# Reading a Nanobody Interface on an AlpA Family Regulator

The surface to study runs across two parts of the target. One is a helix end and the turn after it, where Glu11, Val14, Met15, Leu16, Ser17 and Ile18 lie. The other is a later helix carrying Asn51, Trp53, Val54, Thr55, Lys57 and Glu58. Together they offer an oily patch, centered on Met15, Leu16, Trp53 and Val54, with polar and charged groups around it. The target is an AlpA family transcriptional regulator from Pseudomonadota, and the chain studied may be one domain of it.

Target sequence: MIEDRYIRIKELAVMLSIGKSTIYRLVQENKFPKQIKLTERTAVWRLSVINAWVTEKENIQTVRNPQL

The binder is a nanobody, a single antibody domain that reaches its target mainly through three loops. Its residues are numbered sequentially along the chain shown, not by an antibody scheme.

Starting binder sequence: EVQLVESGGGLVQPGGSLRLSCVGSGRTDNLGVMGWYRQAPGQEPEFLARILGDGTTTYADSVKGRFTISRDLAKSTVYLQMDYLKPEDTAVYYCNALDVETLETAWGQGTQVTVSS

Here is the predicted structure of the unmutated complex.
Amino acid sequence: MIEDRYIRIKELAVMLSIGKSTIYRLVQENKFPKQIKLTERTAVWRLSVINAWVTEKENIQTVRNPQL
Amino acid sequence: EVQLVESGGGLVQPGGSLRLSCVGSGRTDNLGVMGWYRQAPGQEPEFLARILGDGTTTYADSVKGRFTISRDLAKSTVYLQMDYLKPEDTAVYYCNALDVETLETAWGQGTQVTVSS
Repeated sequence: MIEDRYIRIKELAVMLSIGKSTIYRLVQENKFPKQIKLTERTAVWRLSVINAWVTEKENIQTVRNPQL
Repeated sequence: EVQLVESGGGLVQPGGSLRLSCVGSGRTDNLGVMGWYRQAPGQEPEFLARILGDGTTTYADSVKGRFTISRDLAKSTVYLQMDYLKPEDTAVYYCNALDVETLETAWGQGTQVTVSS
């Protein structure tokens, strides 16, 4: 079981090695999980959701063409 | 654009260890999400481990405690240390990278690991 935690935009950008504006653009384009608003000022992602999303993107290609 | 090459596979006896390497080349400046999968003949690919740009790691339950993913950022290399190997670990092992910005993935060609007495 993955230890779950909430991740704010600044940490997420470092974690994924992309810019904050890129994350928000991908969310707007429905290409990245939407944030959860814990409060009106606080938006976060769950680490478990990020990992599941990454696995989904990898598995689509793996299932379609596993031999590369 | 990015190319990944696995190495370090081979034949080992049960209980043995191997260290796999995955070297990236080409556009390696955004290899923030890298991981390892394996596939045995006739089976679905299985996720093993992932390392994120900040060093956060995730493991499949089947290998937790036996496998360790690590990275050398200066060499654009990701490693999979595999300890206490069992015959059921026999498979072709693939490393991958996901470019989160473009949603493109890269996969190596695989390295065979065979655990047999």

Everything here, structures and binding effects alike, is computed; nothing was measured.

In the starting model, the binder's second loop covers the helix turn. Leu52 and Asp54 touch target Met15, and Gly53 shares a backbone-to-backbone hydrogen bond with it. Asp54 also sits near target Glu11, a like charge. Arg50 reaches the later helix, with hydrogen bonds to Asn51 and Thr55 and a salt bridge to Glu58. The third loop supplies Asn96, hydrogen-bonded to Glu58, and the oily residues Leu98, Val100 and Leu103, which lie along Trp53 and its neighbors. Each mutant below is compared with the running best, which at first is this starting design.

## The second loop at the helix turn

Here is the call for Gly53→Ala: predicted binding is up, plainly though not dramatically. Gly53 has no side chain, so it meets the target only through its backbone bond to Met15. Ala53 keeps that bond and adds contact with target Leu16 and Ser17. A likely reason is that one small methyl group fills space glycine leaves empty. The mutation is carried forward, and this mutant becomes the running best.

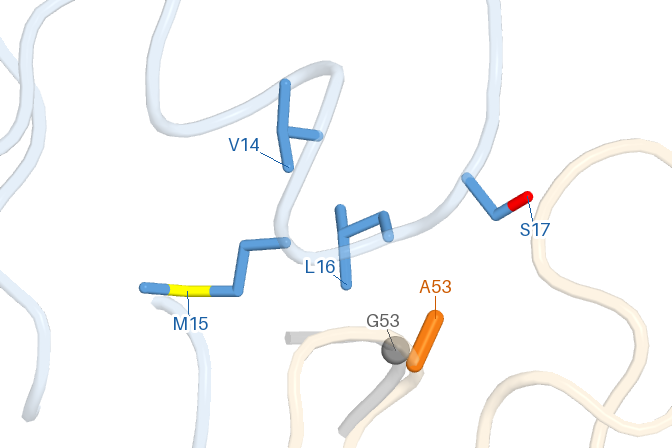
Gly53→Ala in close-up, with the old side chain gray, the new one orange, and target residues Val14, Met15, Leu16 and Ser17 blue. Only one of the repeated predictions is pictured each time, with dashes for its possible hydrogen bonds; a bond that most other predictions lack is treated as absent in the text.

Binding was evaluated computationally for Ala53→Gly/Thr56→Val, which hurts predicted binding badly. The first mutation restores the starting glycine and gives up the methyl contacts with Leu16 and Ser17. The second replaces a hydroxyl-bearing side chain, only lightly in contact with target Arg5 and Met15, with an oily one of similar size. The model finds no reliable placement for the pair, so the new contacts can't be read, and the loss can't be divided between the two. The running best stands.

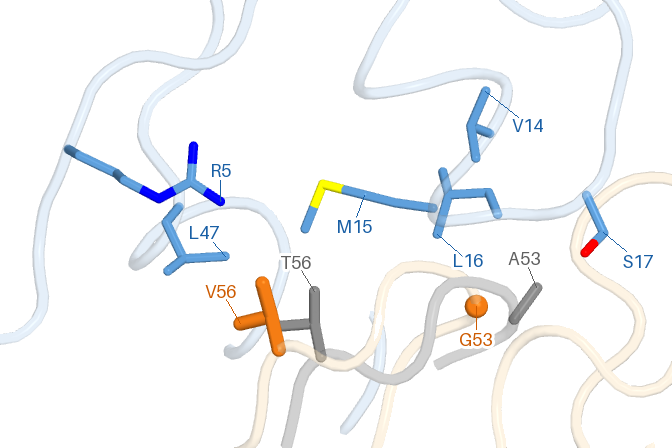
Ala53→Gly/Thr56→Val near target residues Arg5, Val14, Met15, Leu16, Ser17 and Leu47.

## Arg50 and the third loop along the later helix

Variant Leu98→Ile: predicted affinity, a large loss. Leu98 rests against target Val54 in the running best, while the isoleucine version has no trustworthy pose. The two side chains are equally oily and have the same number of atoms, so polarity and size can't be the explanation. Shape is what differs, because isoleucine branches closer to the backbone, but the contacts don't show why that should matter so much. Leu98 stays.

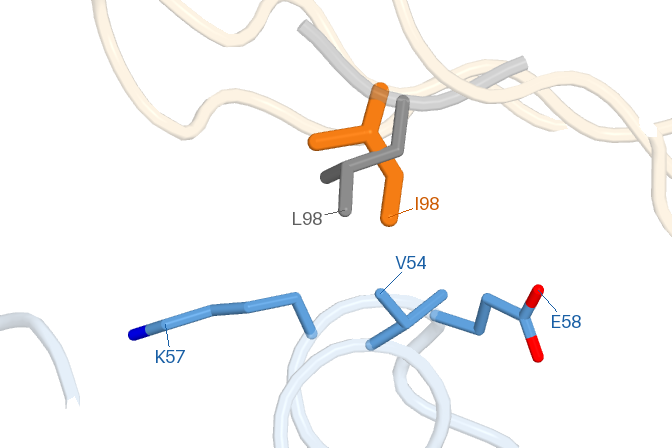
Leu98→Ile beside target residues Val54, Lys57 and Glu58.

Once Arg50→Trp is made, the binder is expected to grip the target far more loosely than the running best does. Arg50 does several jobs at once: hydrogen bonds to target Asn51 and Thr55, contact with Val54, and a salt bridge to Glu58. Tryptophan is large enough to make contact but carries no positive charge, so losing the partner for Glu58 is a probable cause. No dependable docked position emerges for it, and Arg50 is kept.

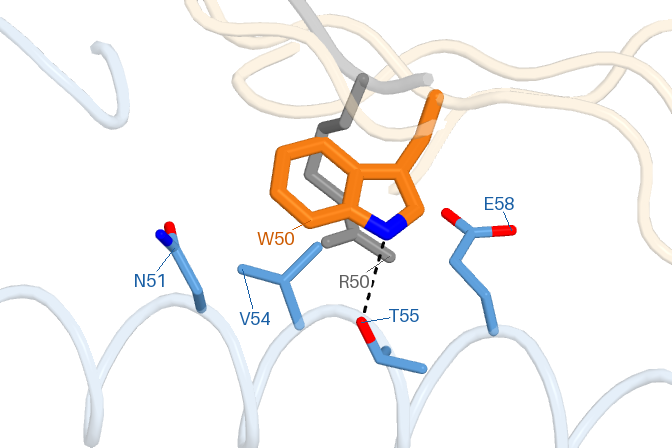
Arg50→Trp near target residues Asn51, Val54, Thr55 and Glu58.

Summary line: Leu98→Asn/Leu103→Met and predicted binding to the target. Direction: sharply downward. Before the change, Leu98 touches Val54, and Leu103 touches Trp53 and Lys57. Asparagine puts a polar group where an oily one had been, which probably suits Val54 poorly, whereas methionine remains oily. That makes the asparagine an easy suspect, but this mutant doesn't separate the two, and its pose is too uncertain to interpret. Neither mutation is kept.

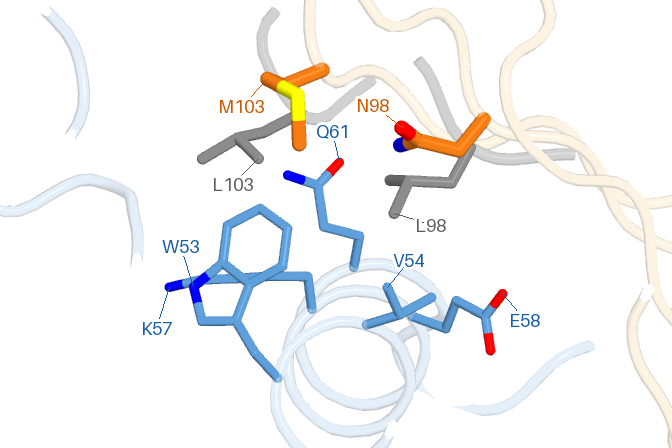
Leu98→Asn/Leu103→Met, laid onto the earlier design's pose, with target residues Trp53, Val54, Lys57, Glu58 and Gln61.

Here is the call for Thr105→Tyr: predicted binding is down, and by a wide margin. Thr105 is a small side chain resting on target Gln61. Tyrosine is much bulkier, and the likeliest problem is a lack of room for it, although the model settles on no pose that would show a clash. The threonine remains in the running best.

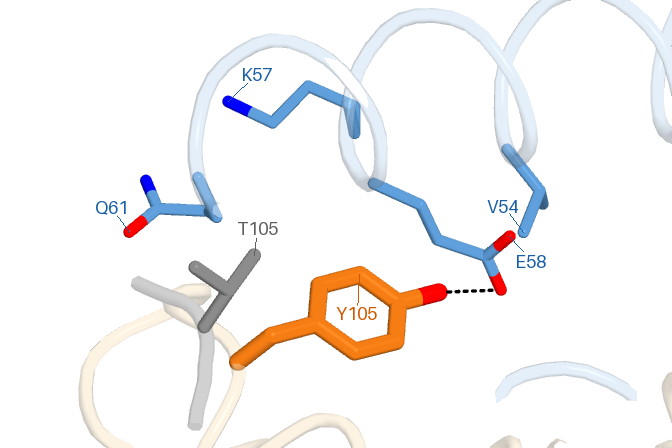
Thr105→Tyr with target residues Val54, Lys57, Glu58 and Gln61.

Binding was evaluated computationally for Thr105→Val, which helps predicted binding plainly. Valine is close to threonine in size but has no hydroxyl. The contact moves from target Gln61 to Glu58, while binder residues Tyr37 and Trp107 both gain contact with Ile60. Binder Val100 loses its touch on Phe32. An oily side chain may sit more comfortably in this partly buried spot, but the shifts are modest and don't fully account for the gain. Val105 is carried forward alongside Ala53, giving a new running best.

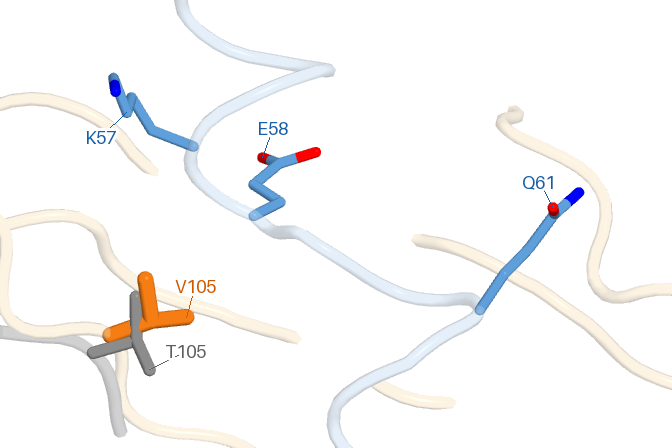
Thr105→Val beside target residues Lys57, Glu58 and Gln61.

Variant Asn96→Tyr/Leu98→Val: predicted affinity, a large loss. Asn96 hydrogen-bonds to target Glu58, and Leu98 now touches Trp53, Val54 and Lys57. Tyrosine could still form hydrogen bonds but is far larger; valine is oily but shorter than leucine. Either change could disturb the fit. With both made together and no settled pose, the blame stays shared, and the running best is unchanged.

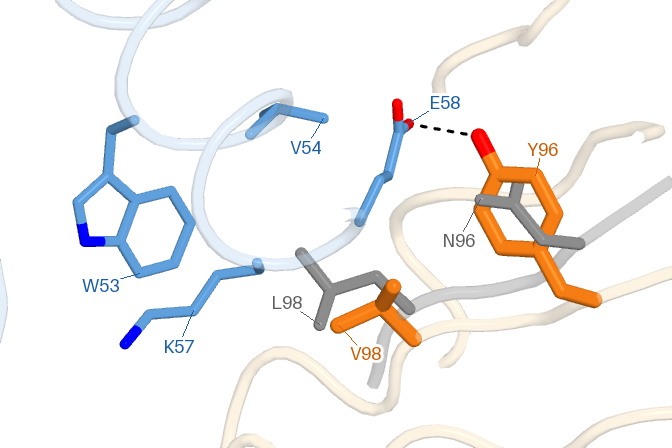
Asn96→Tyr/Leu98→Val near target residues Trp53, Val54, Lys57 and Glu58.

Once Arg50→Pro/Asn96→Asp is made, the binder is expected to hold the target much more loosely than the running best does. Both residues face target Glu58. Proline removes the positive charge that pairs with it, and aspartate brings in a negative charge that should repel it. Charge therefore offers a sensible reason for the drop, although the prediction yields no firm pose and can't apportion the damage. Arg50 and Asn96 both stay.

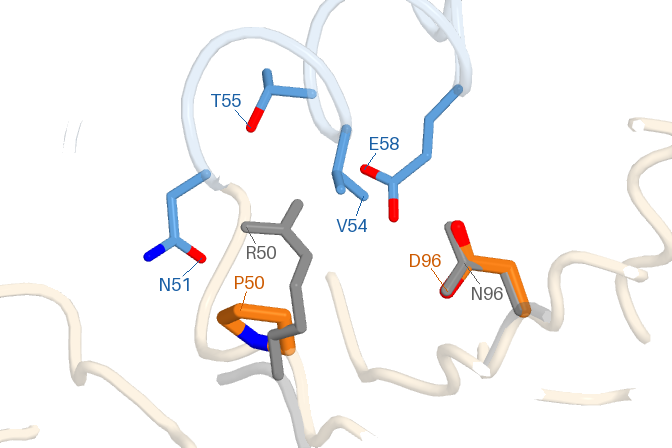
Arg50→Pro/Asn96→Asp, laid onto the earlier design's pose, with target residues Asn51, Val54, Thr55 and Glu58.

Summary line: Arg50→Tyr/Asn96→Phe and predicted binding to the target. Direction: steeply downward. The same two positions now receive aromatic rings. Neither ring carries a positive charge for target Glu58, and phenylalanine also can't replace the hydrogen bond made by Asn96. Lost polar pairing is a reasonable inference, but the docked arrangement is unclear and the two effects are entangled. The running best is retained.

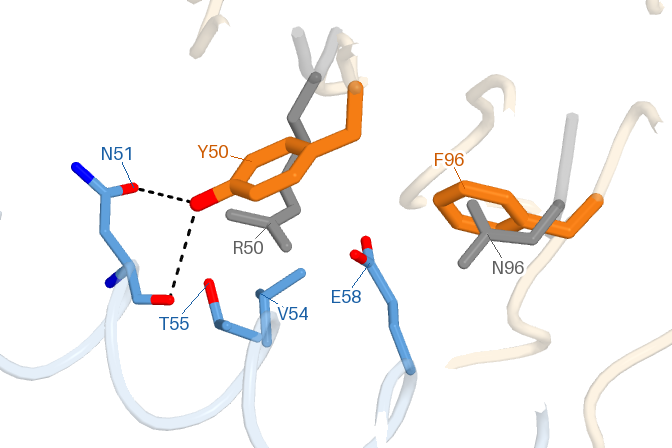
Arg50→Tyr/Asn96→Phe with target residues Asn51, Val54, Thr55 and Glu58.

Here is the call for Ala53→Asn/Val105→Tyr: predicted binding is down, again by a large amount. Ala53 is the small residue against Leu16 and Ser17, and Val105 is the one touching Glu58. Both replacements are bigger and more polar, so crowding is plausible at either place. Tyrosine at 105 also fared badly alone, in the earlier threonine background, which makes it a suspect here without clearing the asparagine. No confident model is available, and neither mutation is kept.

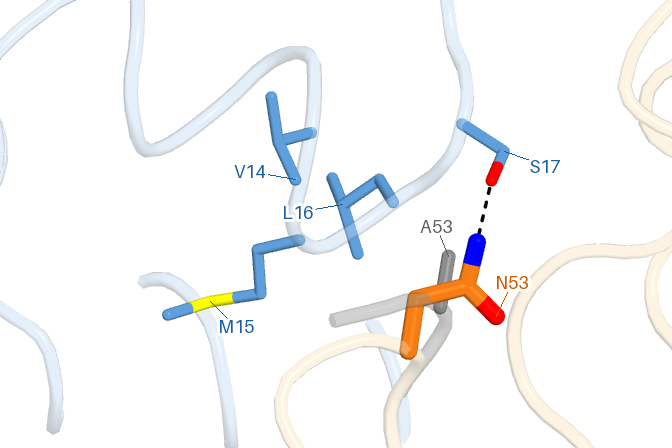
Ala53→Asn, one of this mutant's two mutations, near target residues Val14, Met15, Leu16 and Ser17.

## The second loop's center and its first-loop neighbor

Binding was evaluated computationally for Leu52→Phe/Thr58→Lys, which gives a plain gain in predicted binding. Leu52 touches only target Met15, whereas Phe52 reaches Met15, Leu16, Ile50, Asn51 and Val54. At 58, the threonine's hydrogen bond to Asn51 disappears, though lysine still touches that residue. Nearby, Thr56 gains a hydrogen bond to Arg5 and contact with Leu47, while Ala53 gives up its contacts with Leu16 and Ser17, and Asp54 its contact with Val14. The broad oily contact of the phenylalanine is the likelier source of the gain, but the lysine's share is unknown. Both mutations are carried forward, so the running best now has Ala53, Val105, Phe52 and Lys58.

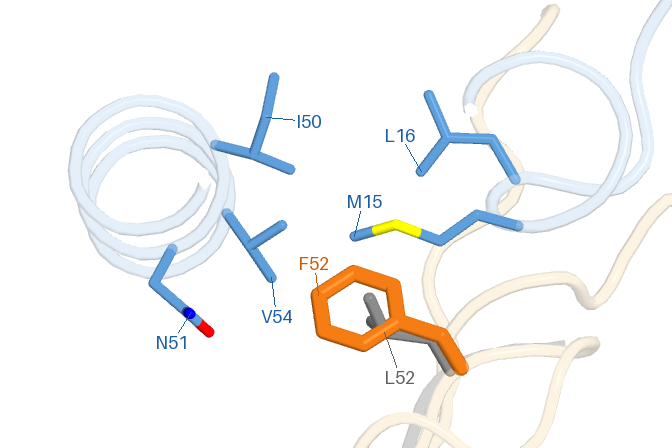
Leu52→Phe, one of this mutant's two mutations, with target residues Met15, Leu16, Ile50, Asn51 and Val54.

Variant Val33→Pro/Arg50→Asn: predicted affinity, a large loss. This time a pose is available to read. Pro33 still touches target Val54, as Val33 did. Asn50, however, keeps only faint contact with Asn51 and Val54, and the hydrogen bonds and the salt bridge to Glu58 are gone. A new hydrogen bond from the backbone of binder Asp29 to target Ser17 doesn't make up for this. The missing charge pair is the probable cause, though the proline isn't ruled out. The running best holds.

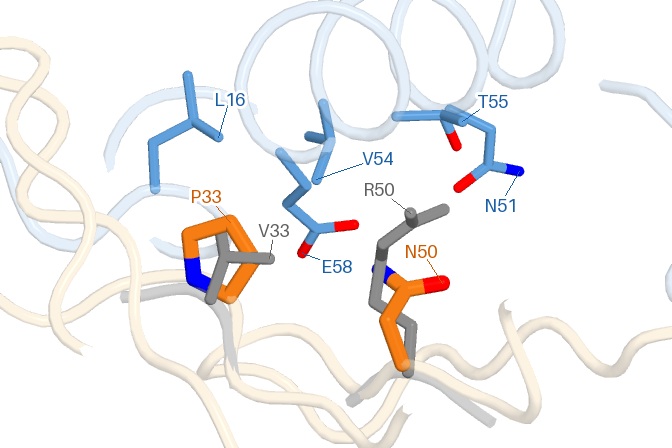
Val33→Pro/Arg50→Asn near target residues Leu16, Asn51, Val54, Thr55 and Glu58.

Once Phe52→Leu/Glu101→Trp is made, the binder is expected to grip the target far less tightly than the running best does. Leu52 shrinks back to touching Met15 alone, and Thr56 loses its hydrogen bond to Arg5. Trp101 touches target Thr22 just as Glu101 did, but without the negative charge. Some contacts appear elsewhere: Ala53 with Ser17, Tyr94 with Leu68, and Leu103 with Leu26. The reduced oily contact at 52 probably contributes, yet the tryptophan may too. Phe52 and Glu101 remain.

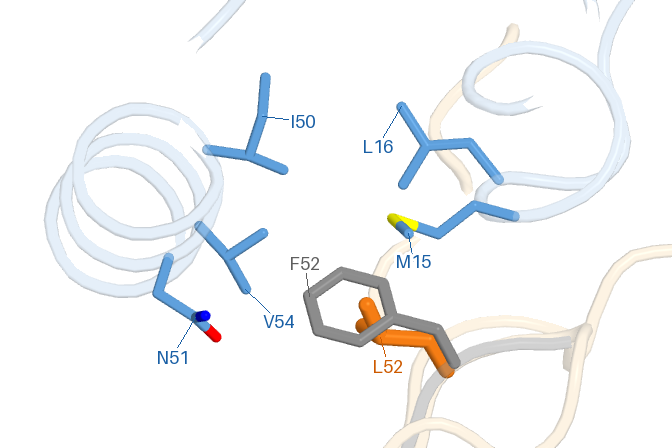
Phe52→Leu, one of this mutant's two mutations, with target residues Met15, Leu16, Ile50, Asn51 and Val54.

Summary line: Val33→Ser and predicted binding to the target. Direction: none. Serine is smaller and more polar, and it makes only slight contact with target Val54. In exchange, the backbone of Asp29 forms a hydrogen bond to Ser17, and Asp54 touches Val14. These small gains may offset the thinner contact. With no predicted advantage, the mutation isn't adopted, and Val33 stays.

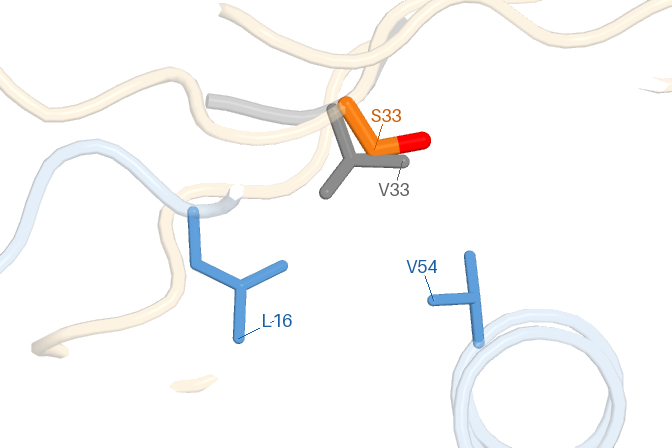
Val33→Ser beside target residues Leu16 and Val54.

Here is the call for Phe52→Ile: predicted binding is down, and heavily. This mutant tests position 52 alone. Isoleucine is oily but smaller than phenylalanine and has no flat ring, so it probably can't cover the same stretch from Met15 to Val54. The model gives no dependable pose to confirm that. Phe52 is kept.

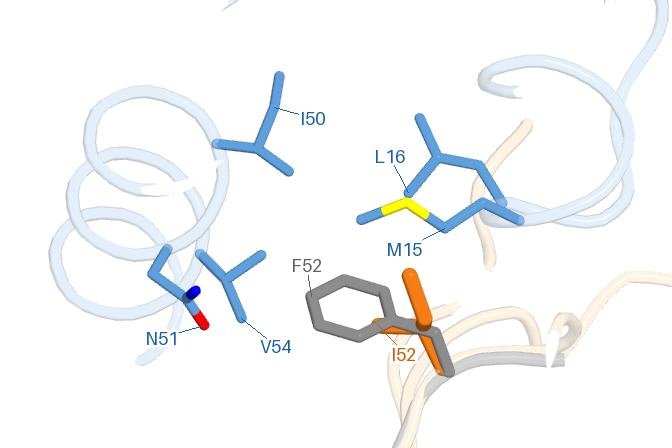
Phe52→Ile, laid onto the earlier design's pose, with target residues Met15, Leu16, Ile50, Asn51 and Val54.

Binding was evaluated computationally for Arg50→Phe/Phe52→Val, which hurts predicted binding severely. The first mutation puts an uncharged ring where Arg50 pairs with target Glu58; the second shrinks the side chain that spreads over Met15, Leu16 and Val54. Lost charge and lost oily surface are both believable reasons, but their shares can't be separated and no clear pose emerges. The running best is unchanged.

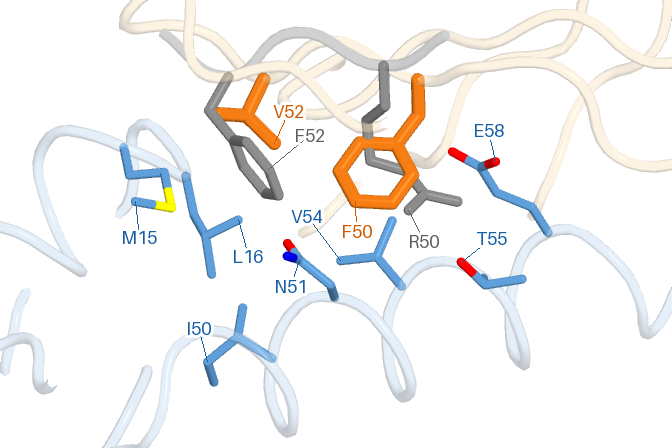
Arg50→Phe/Phe52→Val with target residues Met15, Leu16, Ile50, Asn51, Val54, Thr55 and Glu58.

## The third loop beside Lys31 and Trp53

Variant Leu103→Gly: predicted affinity, parity. Leu103 touches target Lys31 and Trp53, and glycine, with no side chain, leaves only faint contact with Lys57 and Gln61. Binder Glu101 gains a salt bridge with target Arg25, which may compensate. The result suggests that the leucine's visible contacts add little to predicted binding. Since nothing is gained, Leu103 stays.

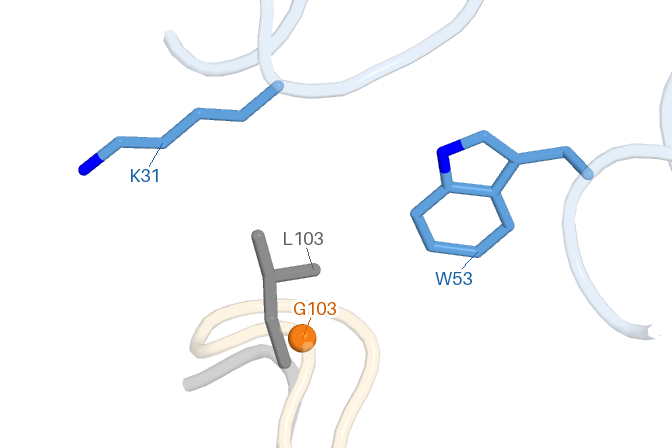
Leu103→Gly near target residues Lys31 and Trp53.

The overall best design is therefore the running best built from Gly53→Ala, Thr105→Val and Leu52→Phe/Thr58→Lys. It is predicted to bind far better than the starting design, and its modelled interface is a confident one.

Final binder sequence: EVQLVESGGGLVQPGGSLRLSCVGSGRTDNLGVMGWYRQAPGQEPEFLARIFADGTTKYADSVKGRFTISRDLAKSTVYLQMDYLKPEDTAVYYCNALDVETLEVAWGQGTQVTVSS

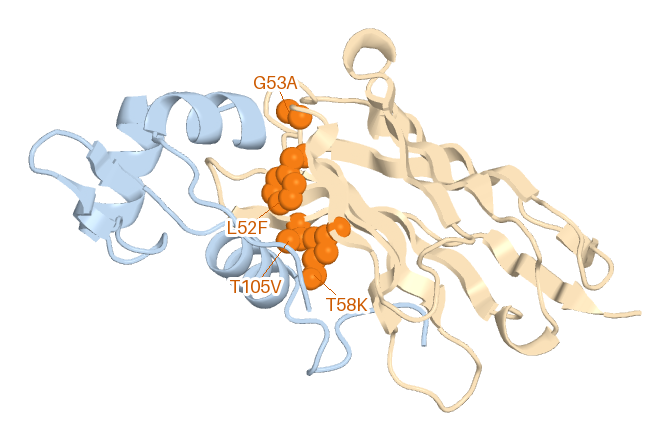
The whole final complex, with the target pale blue, the binder pale orange, and the side chains that differ from the start shown as orange spheres.

## What this target wants from a binder

The predictions favor a broad oily contact over the helix turn, flanked by a well-placed positive charge. At 52, phenylalanine is the favored residue: isoleucine alone loses heavily, and leucine and valine also lose, though each was tested with a second mutation. Its neighbor at 53 should be small. Alanine improves on glycine, while asparagine appears only in a losing pair.

Position 50 calls for arginine, to face target Glu58 and bond with Asn51 and Thr55. Tryptophan fails there by itself, and asparagine, proline, tyrosine and phenylalanine all sit in losing pairs. All five lack the positive charge. Asn96, which also bonds to Glu58, looks worth keeping, but its replacements were never tested alone.

In the third loop, the predictions favor leucine at 98, where even the closely related isoleucine fails, for reasons the contacts leave open. Position 105 prefers a small, oily valine, and tyrosine there is best avoided. Positions 33 and 103 are more forgiving: serine and glycine, respectively, leave predicted binding unchanged, so these are places where a design has some freedom.

Some questions remain. Lysine at 58 arrived together with Phe52, so its own value is unknown. Thr56 and Glu101 were changed only in pairs. Asp54, close to target Glu11 despite the like charge, was never varied. A sound next design would keep Arg50, Phe52 and Leu98 in place and examine those less certain positions one at a time.